Student: The target is the DUF1854 domain-containing protein from Halothiobacillus, or possibly one domain of it.

Target sequence: MSPHEPILSIDPFGTLQLHRDAGNAVIDVVPVRAFPLSAPTRFIALVDGQGHEHCWIDDLATLPPETASRIETVLVQRELTPRIQRIRKVSSYATPSRWTLDTDRGPAELLLKTEDDIRHLPDGALLISDKFGLNYLITRQSELDQHSQRLLARFL

Starting binder: MSEKDVKRPEIFKIKNYIVLMFPKNPDSGLFHLNFFNLDTLREFEKYFEADSKEQLIELAKEYLSQ

The predicted pose of the binder on its target:
């Protein structure tokens, strides 16, 4: 076994984990691309929740295929979470409520079971889990149009 | 002579963001910063004019405080 290569896994919540100390220590890390548009598979840091860099990857192509695949899976999963661009309508202001959405992945319907499924994040971001466990992201509430903001406010 | 190697950015944390701070671009005179939000997993770029690394870090902190 090469001790110079990161040993990675993905937990059930989609978090990339770095294994150290022969598997006795597990650290949650995020892959952060230096140039996500121009060089999406190069210059990637694995960084922990305190901001400490644990690994710098010049090129995913230099890693064992299974290691590269785990990093790519997390990067792809990050891009698959739909971003809400507009809330067109809600079926009710009382939960359960069906929201008709425009997202960056096209039109969608979100089935909100309870207001507790709306998770407040820093900087006005919201993560909303629907009845089926699919997550939707509002990157910043203030950037939604006025109509969407009025609808959303009824559930906050 | 053209350099093709990317200089490694400095990486640090401000609040809930991972910040990648690149060396000053000699052509534009600007510093490129990439911000990665640990909570939303979203990222964005910002360019700053600064006289020093220390001033640049303070500008980034102020920007994120808005």
């Amino acid at each position: 076994m090469s001790p110079h290569e990161p040993i990675l896994s993905i937990d059930p919540f989609g978090t990339l984990q770095l294994h150290r100390d022969a598997g006795n220590a597990v650290i949650d890390v995020v892959p952060v691309r230096a140039f996500p548009l121009s060089a999406p598979t190069r210059f990637i840091a694995l960084v922990d929740g305190q901001g400490h860099e644990h690994c710098w990857i010049d090129d995913l192509a230099t890693l064992p295929p299974e290691t590269a695949s785990r990093i790519e899976t997390v990067l792809v999963q990050r891009e698959l979470t739909p971003r809400i661009q507009r809330i067109r309508k809600v079926s009710s202001y009382a939960t359960p409520s069906r929201w008709t959405l425009d997202t960056d992945r096209g039109p969608a319907e979100l089935l909100l079971k309870t207001e507790d499924d709306i998770r407040h994040l820093p900087d006005g971001a919201l993560l909303i889990s629907d009845k089926f466990g699919l997550n939707y992201l509002i990157t910043r509430q203030s950037e939604l149009d006025q109509h969407s903001q009025r609808l959303l406010a009824r559930f906050l | 002579m053209s350099e093709k190697d990317v200089k490694r950015p400095e990486i640090f944390k401000i609040k809930n963001y991972i910040v990648l701070m690149f060396p000053k671009n000699p052509d534009s005179g600007l510093f490129h910063l990439n911000f990665f939000n640990l909570d939303t997993l979203r990222e964005f770029e910002k360019y700053f004019e600064a006289d020093s690394k220390e001033q640049l870090i303070e500008l980034a902190k102020e920007y994120l405080s808005q």

All structures and binding outcomes here are predicted from models, not measured. What does I18V/L41I do to the binder?

Tutor: It gives a predicted loss. The binder's strand residues 18 and 41 still meet target Val47 and Arg78, respectively, but binder Leu38 loses target Val30. A shorter side chain at 18 or branching near the backbone at 41 may fit less snugly, though neither change is isolated. The starting binder remains the working design.

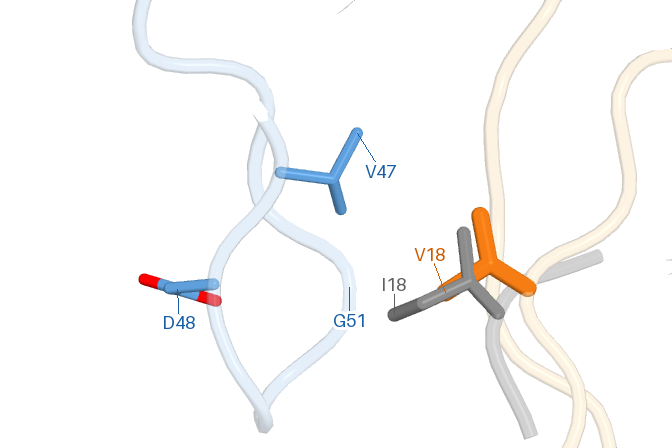
I18V near target Val47, Asp48 and Gly51, with the old side chain gray, the new one orange and target residues blue. Each close-up shows one of several predicted models, with close polar atoms joined by dashes; the text counts only contacts that most of the models share.

Student: What about L41M?

Tutor: Predicted binding is about the same. The flexible methionine keeps leucine's contact with Arg78, on a target helix, and also reaches target Val30, while binder Glu43 gains a salt bridge to Arg78. These additions bring no clear benefit, and the change is not kept.

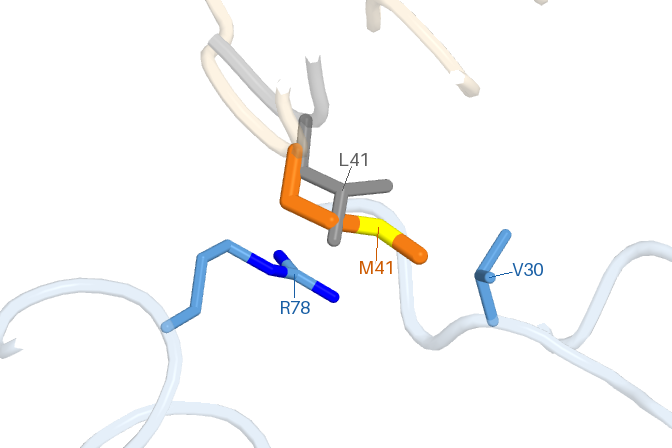
L41M beside target Val30 and Arg78.

Student: And L41M/E43Q?

Tutor: That pair is predicted to strengthen binding and becomes the working design. Binder Met41 again touches target Val30 and Arg78. Along the same binder strand, Glu43 has a salt bridge to target Arg33, whereas Gln43 hydrogen-bonds to that residue's backbone; both touch target Pro36. Since L41M alone is neutral, the gain points to glutamine, at least alongside Met41. Its amide can donate a hydrogen bond, which a charged glutamate cannot, and may suit this spot better.

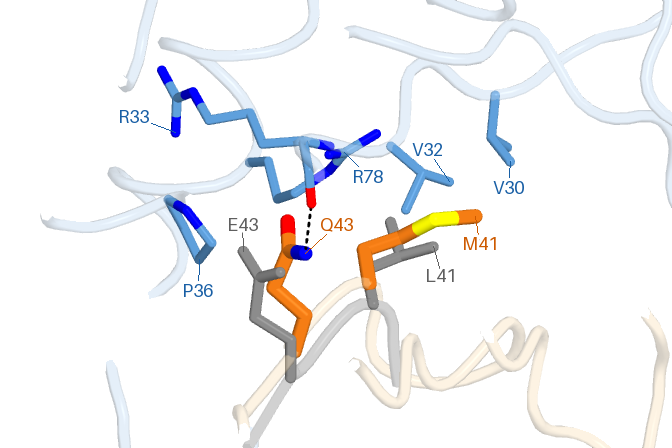
L41M/E43Q with target Val30, Val32, Arg33, Pro36 and Arg78.

Student: How does H32Y fare?

Tutor: It brings a predicted gain and is carried forward. Binder His32, on the third strand, rests against Phe35 in a target loop. Tyrosine keeps that contact and adds a hydrogen bond to the backbone of target Ala34. Its longer reach probably lets it anchor to the loop while its ring still covers a hydrophobic neighbor.

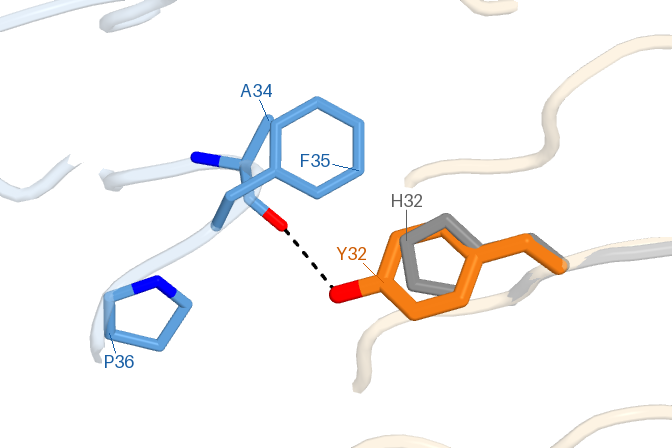
H32Y next to target Ala34, Phe35 and Pro36.

Student: What happens with Q43M?

Tutor: A large predicted loss, so Gln43 stays. Methionine still touches target Pro36, but cannot replace glutamine's hydrogen bond to the backbone of target Arg33. Binder Asn34 picks up a bond to that backbone, apparently without compensating. This suggests that position 43 needs its polar amide more than mere bulk.

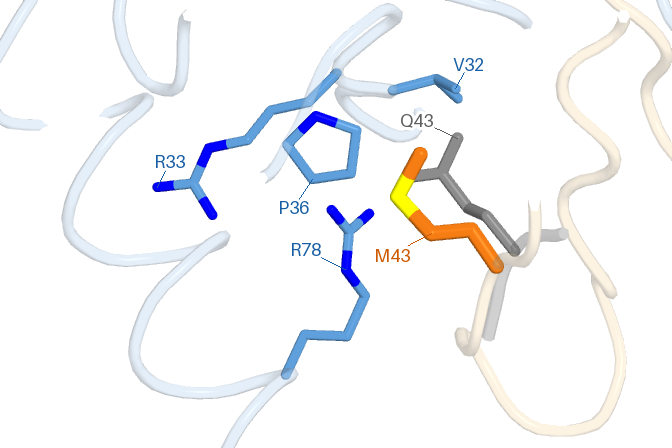
Q43M among target Val32, Arg33, Pro36 and Arg78.

Student: Suppose the binder gets N16L/N34H?

Tutor: That is predicted to diminish binding sharply, and it is dropped. Binder loop position 16 has no stable target contact either way, and strand position 34 only grazes target Arg33, Ala34 and Pro36 as asparagine or histidine. Yet the binder shifts: its Val6 loses target Phe35 and Phe43, and its Ile11 loses target Glu53. The bulkier histidine may disturb the fit, but Leu16 could contribute too.

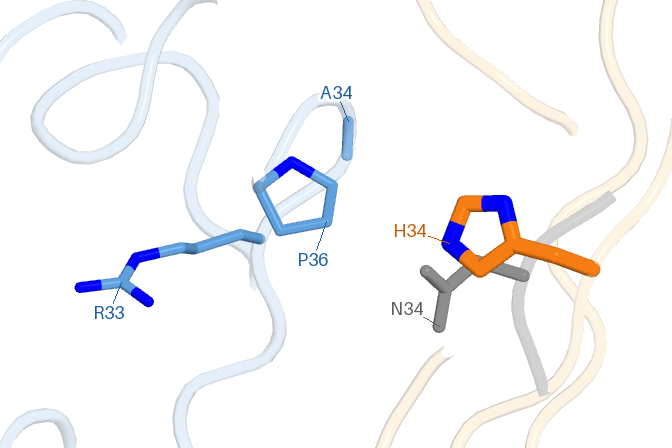
N34H near target Arg33, Ala34 and Pro36.

Student: What does Y17S do?

Tutor: It leaves predicted binding essentially unchanged. Binder Tyr17, on the second strand, only brushes target Pro122, and serine makes no lasting contact. The ring seems to add little to the interface. The working design stays as it is.

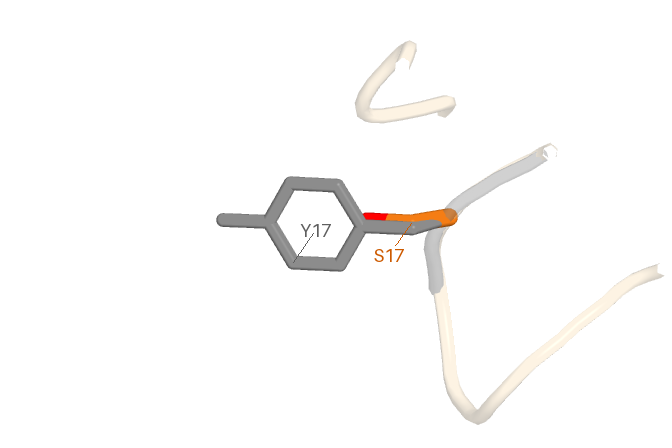
Y17S, with no target residue close enough to be drawn.

Student: And I18Y?

Tutor: This is predicted to weaken binding greatly and is not kept. Binder Ile18 sits against Val47 on a target strand, whereas the tyrosine variant cannot be placed on the target reliably. There are no trustworthy new contacts to compare, but a large ring with a polar tip may be too much for a space that suits an aliphatic side chain.

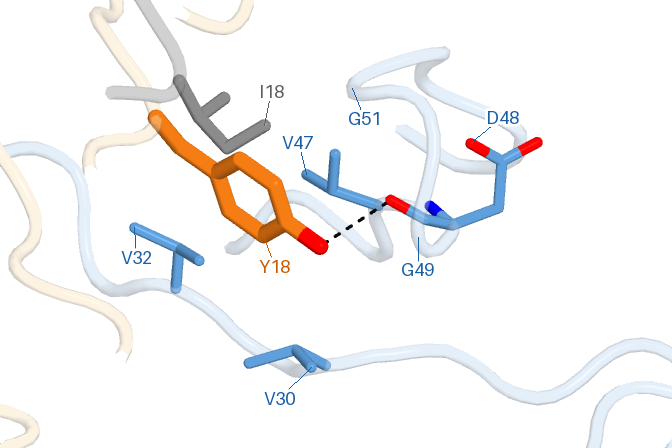
I18Y with target Val30, Val32, Val47 and Gly49.

Student: How about T40Y/R42Y?

Tutor: There is no clear predicted gain or loss, so neither is adopted. Binder loop residue Thr40 skims target Leu121 and Leu127, and Tyr40 finds no consistent partner. Binder Tyr42 keeps arginine's contact with target Leu137 and removes a positive charge near target Arg83. That should ease repulsion, but the pair shows no net benefit.

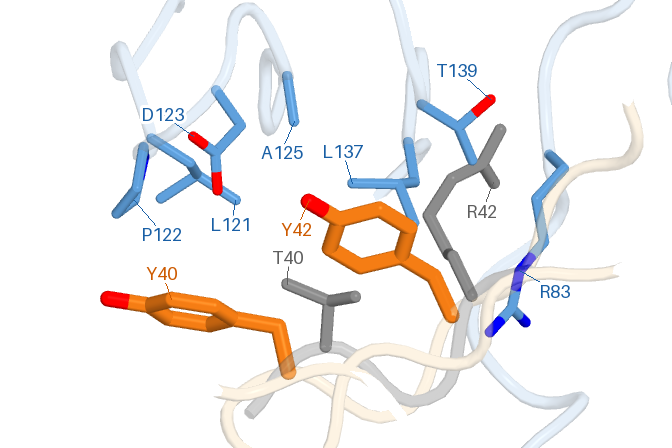
T40Y/R42Y near target Arg83, Leu121, Pro122 and Leu137.

Student: What comes of M1K/L38K?

Tutor: A large predicted loss, and the pair is set aside. At the binder's N-terminus, Met1 touches target Phe35, while Lys1 has no settled contact. Binder loop residue Leu38 lightly touches target Val30 and Gly49; Lys38 lies against Gly49, with the binder now in a different pose. Both changes put charge near nonpolar surface, which may be costly, but their effects cannot be separated.

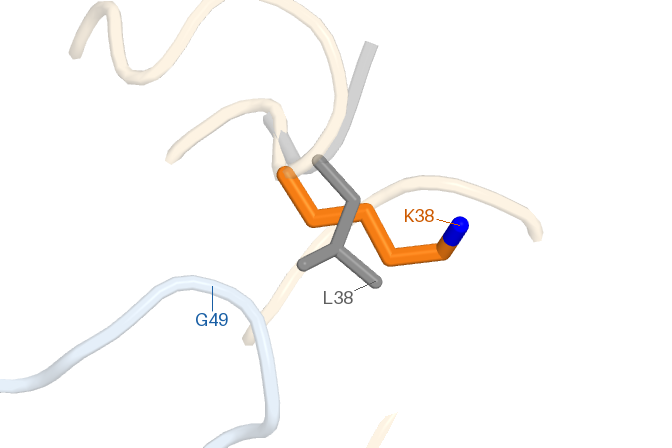
L38K beside target Gly49.

Student: What about M41F?

Tutor: Predicted binding holds about level, and Met41 remains. Phenylalanine keeps the contact with target Arg78 but gives up target Val30, and binder Arg42 loses target Leu137. As with the earlier comparison of leucine and methionine, reaching Val30 from this position does not appear decisive.

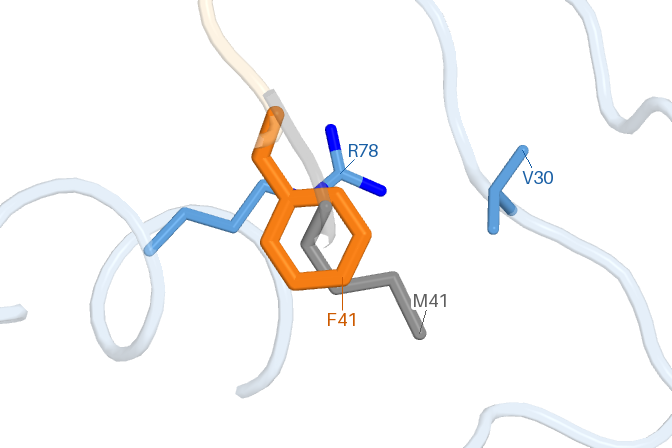
M41F with target Val30 and Arg78.

Student: And R42Q/Q43L?

Tutor: They are predicted to diminish binding and are not retained. Binder Gln42 replaces the like-charge encounter with target Arg83 with a hydrogen bond and still touches target Leu137, which looks favorable. But binder Leu43 keeps only target Pro36, losing the bond to the target's Arg33 backbone. Given Q43M, that is the likelier cause, although this step does not isolate it.

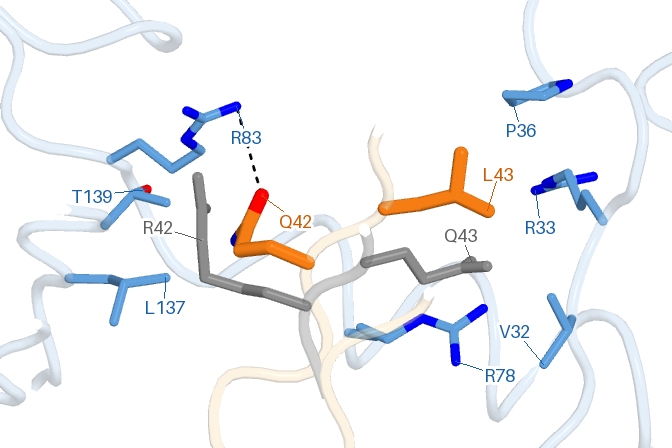
R42Q/Q43L near target Arg33, Pro36, Arg83 and Leu137.

Student: What does L20Q/F22Y do?

Tutor: It produces a large predicted loss, so both originals stay. On the binder's second strand, Leu20 contacts target Val32 and Ala34, and Phe22 contacts target Ala34 and Phe35. The variant has no dependable modeled placement. Each change adds a polar group to a hydrophobic patch, where shedding water without finding a hydrogen-bond partner would be costly. Either or both could be responsible.

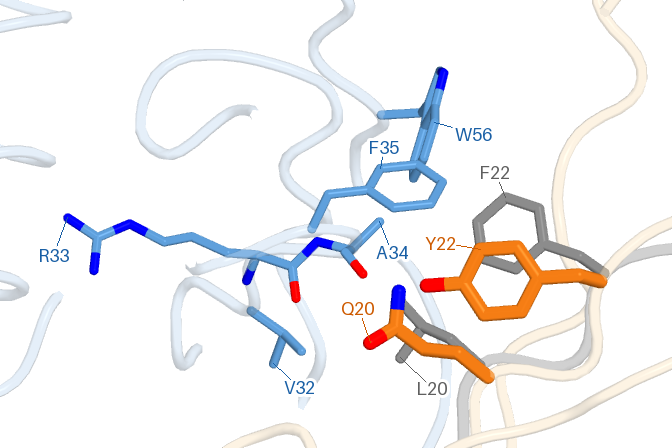
L20Q/F22Y laid onto the earlier pose, with target Val32, Ala34, Phe35 and Trp56.

Student: How does M1P/N34H turn out?

Tutor: It is predicted to weaken binding and is discarded. Binder Pro1 lacks methionine's contact with target Phe35, and binder His34 only grazes target Arg33 and Ala34. The binder shifts, its Tyr32 losing the hydrogen bond to target Ala34 and its Ile11 losing target Glu53. Both variants containing His34 move and fare worse, which casts suspicion on histidine, though it never appears alone.

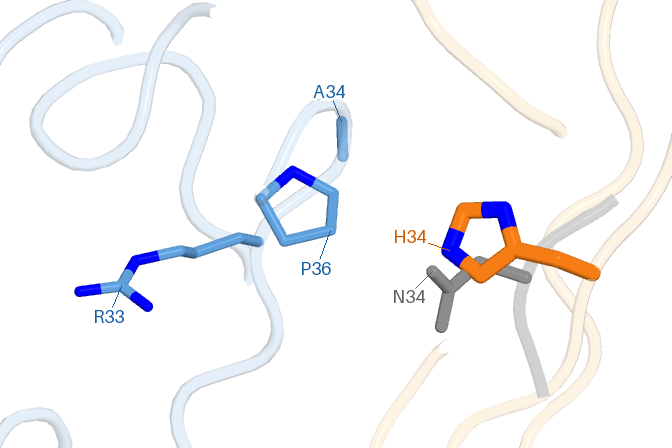
N34H with target Arg33, Ala34 and Pro36.

Student: What about N16T/F36Q?

Tutor: That is predicted to diminish binding greatly, and the working design stands. Binder position 16 again has no stable contact. Binder Phe36, on the third strand, spans target Val30, Val32 and Arg78, whereas glutamine retains only Val32. The pose shifts, and binder Met41 also loses target Val30. Removing the broad nonpolar ring is the more plausible cause, though Thr16 cannot be excluded.

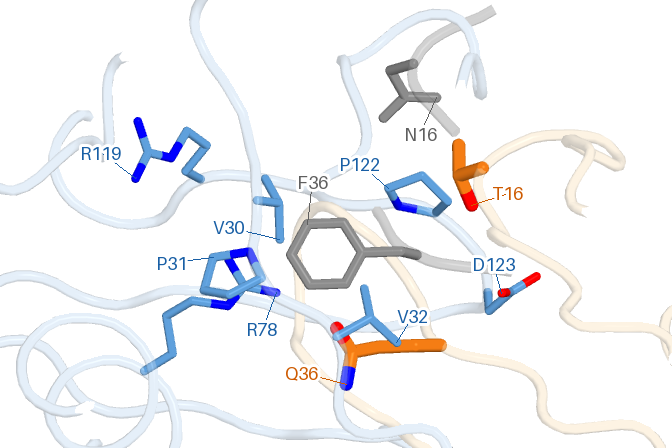
N16T/F36Q with target Val30, Val32 and Arg78.

Student: And I11V/N34V?

Tutor: This pair is predicted to boost binding and joins the working design. On the binder's first strand, Val11 keeps isoleucine's contacts with target Val47 and Glu53. Binder Val34 settles against target Ala34, which asparagine only brushes. Nearby contacts rearrange: binder Phe22 trades target Phe35 for Trp56, and binder Leu20 loses target Ala34. A compact, nonpolar, strand-favoring residue plausibly suits position 34, but neither valine can be credited alone.

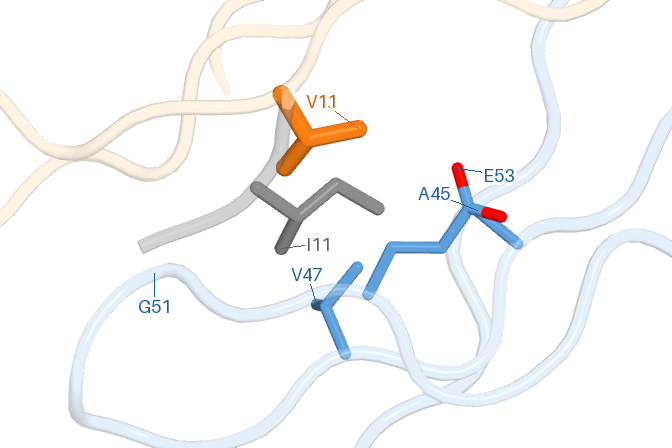
I11V among target Ala45, Val47, Gly51 and Glu53.

Student: What does Y17V/I18L do?

Tutor: It makes little predicted difference and is not adopted. Binder position 17 has no lasting contact before or after, and binder Leu18 meets target Val47 just as isoleucine does. An aliphatic side chain of the same size seems acceptable there.

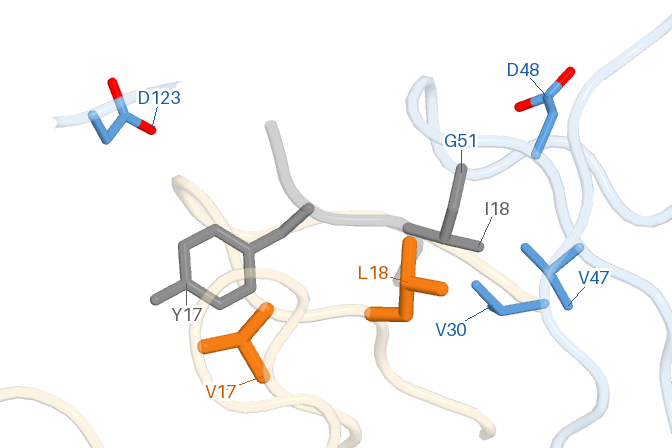
Y17V/I18L near target Val30, Val47, Gly51 and Asp123.

Student: Which design comes out best overall?

Tutor: The one carrying I11V/H32Y/N34V/L41M/E43Q. It shows a large predicted gain over the starting binder, and its interface is modeled with confidence.

Final binder: MSEKDVKRPEVFKIKNYIVLMFPKNPDSGLFYLVFFNLDTMRQFEKYFEADSKEQLIELAKEYLSQ

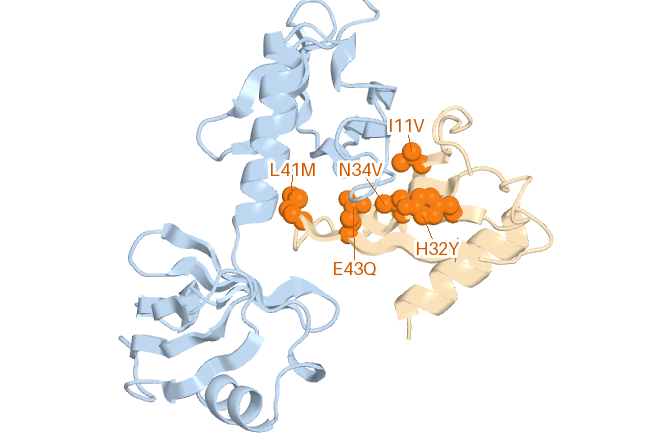
The whole final complex, with the target pale blue, the binder pale orange and side chains that differ from the start as orange spheres.

Student: So what does this target want from a binder?

Tutor: The predictions favor a hydrophobic strand surface over target Val30, Val32, Ala34 and Val47. On the binder, that means isoleucine or leucine at 18 and nonpolar Leu20, Phe22 and Phe36, with compact valines at 11 and 34 supported as a pair. Binder position 41 accepts leucine, methionine or phenylalanine against target Arg78.

They also favor side chains that hydrogen-bond to the target's backbone: binder Tyr32 to Ala34 and binder Gln43 to Arg33, the best-supported individual choices. Binder Arg8 adds a salt bridge to target Glu53, and binder Lys13 bonds to the backbone of target Gly49, though no step varies either. Binder positions 17, 40 and 42 appear more tolerant.

The predictions argue against tyrosine at binder position 18 and a nonpolar replacement for Gln43. On the weaker evidence of paired changes, they also disfavor histidine at 34, added polarity at 20, 22 or 36, and lysines at 1 and 38.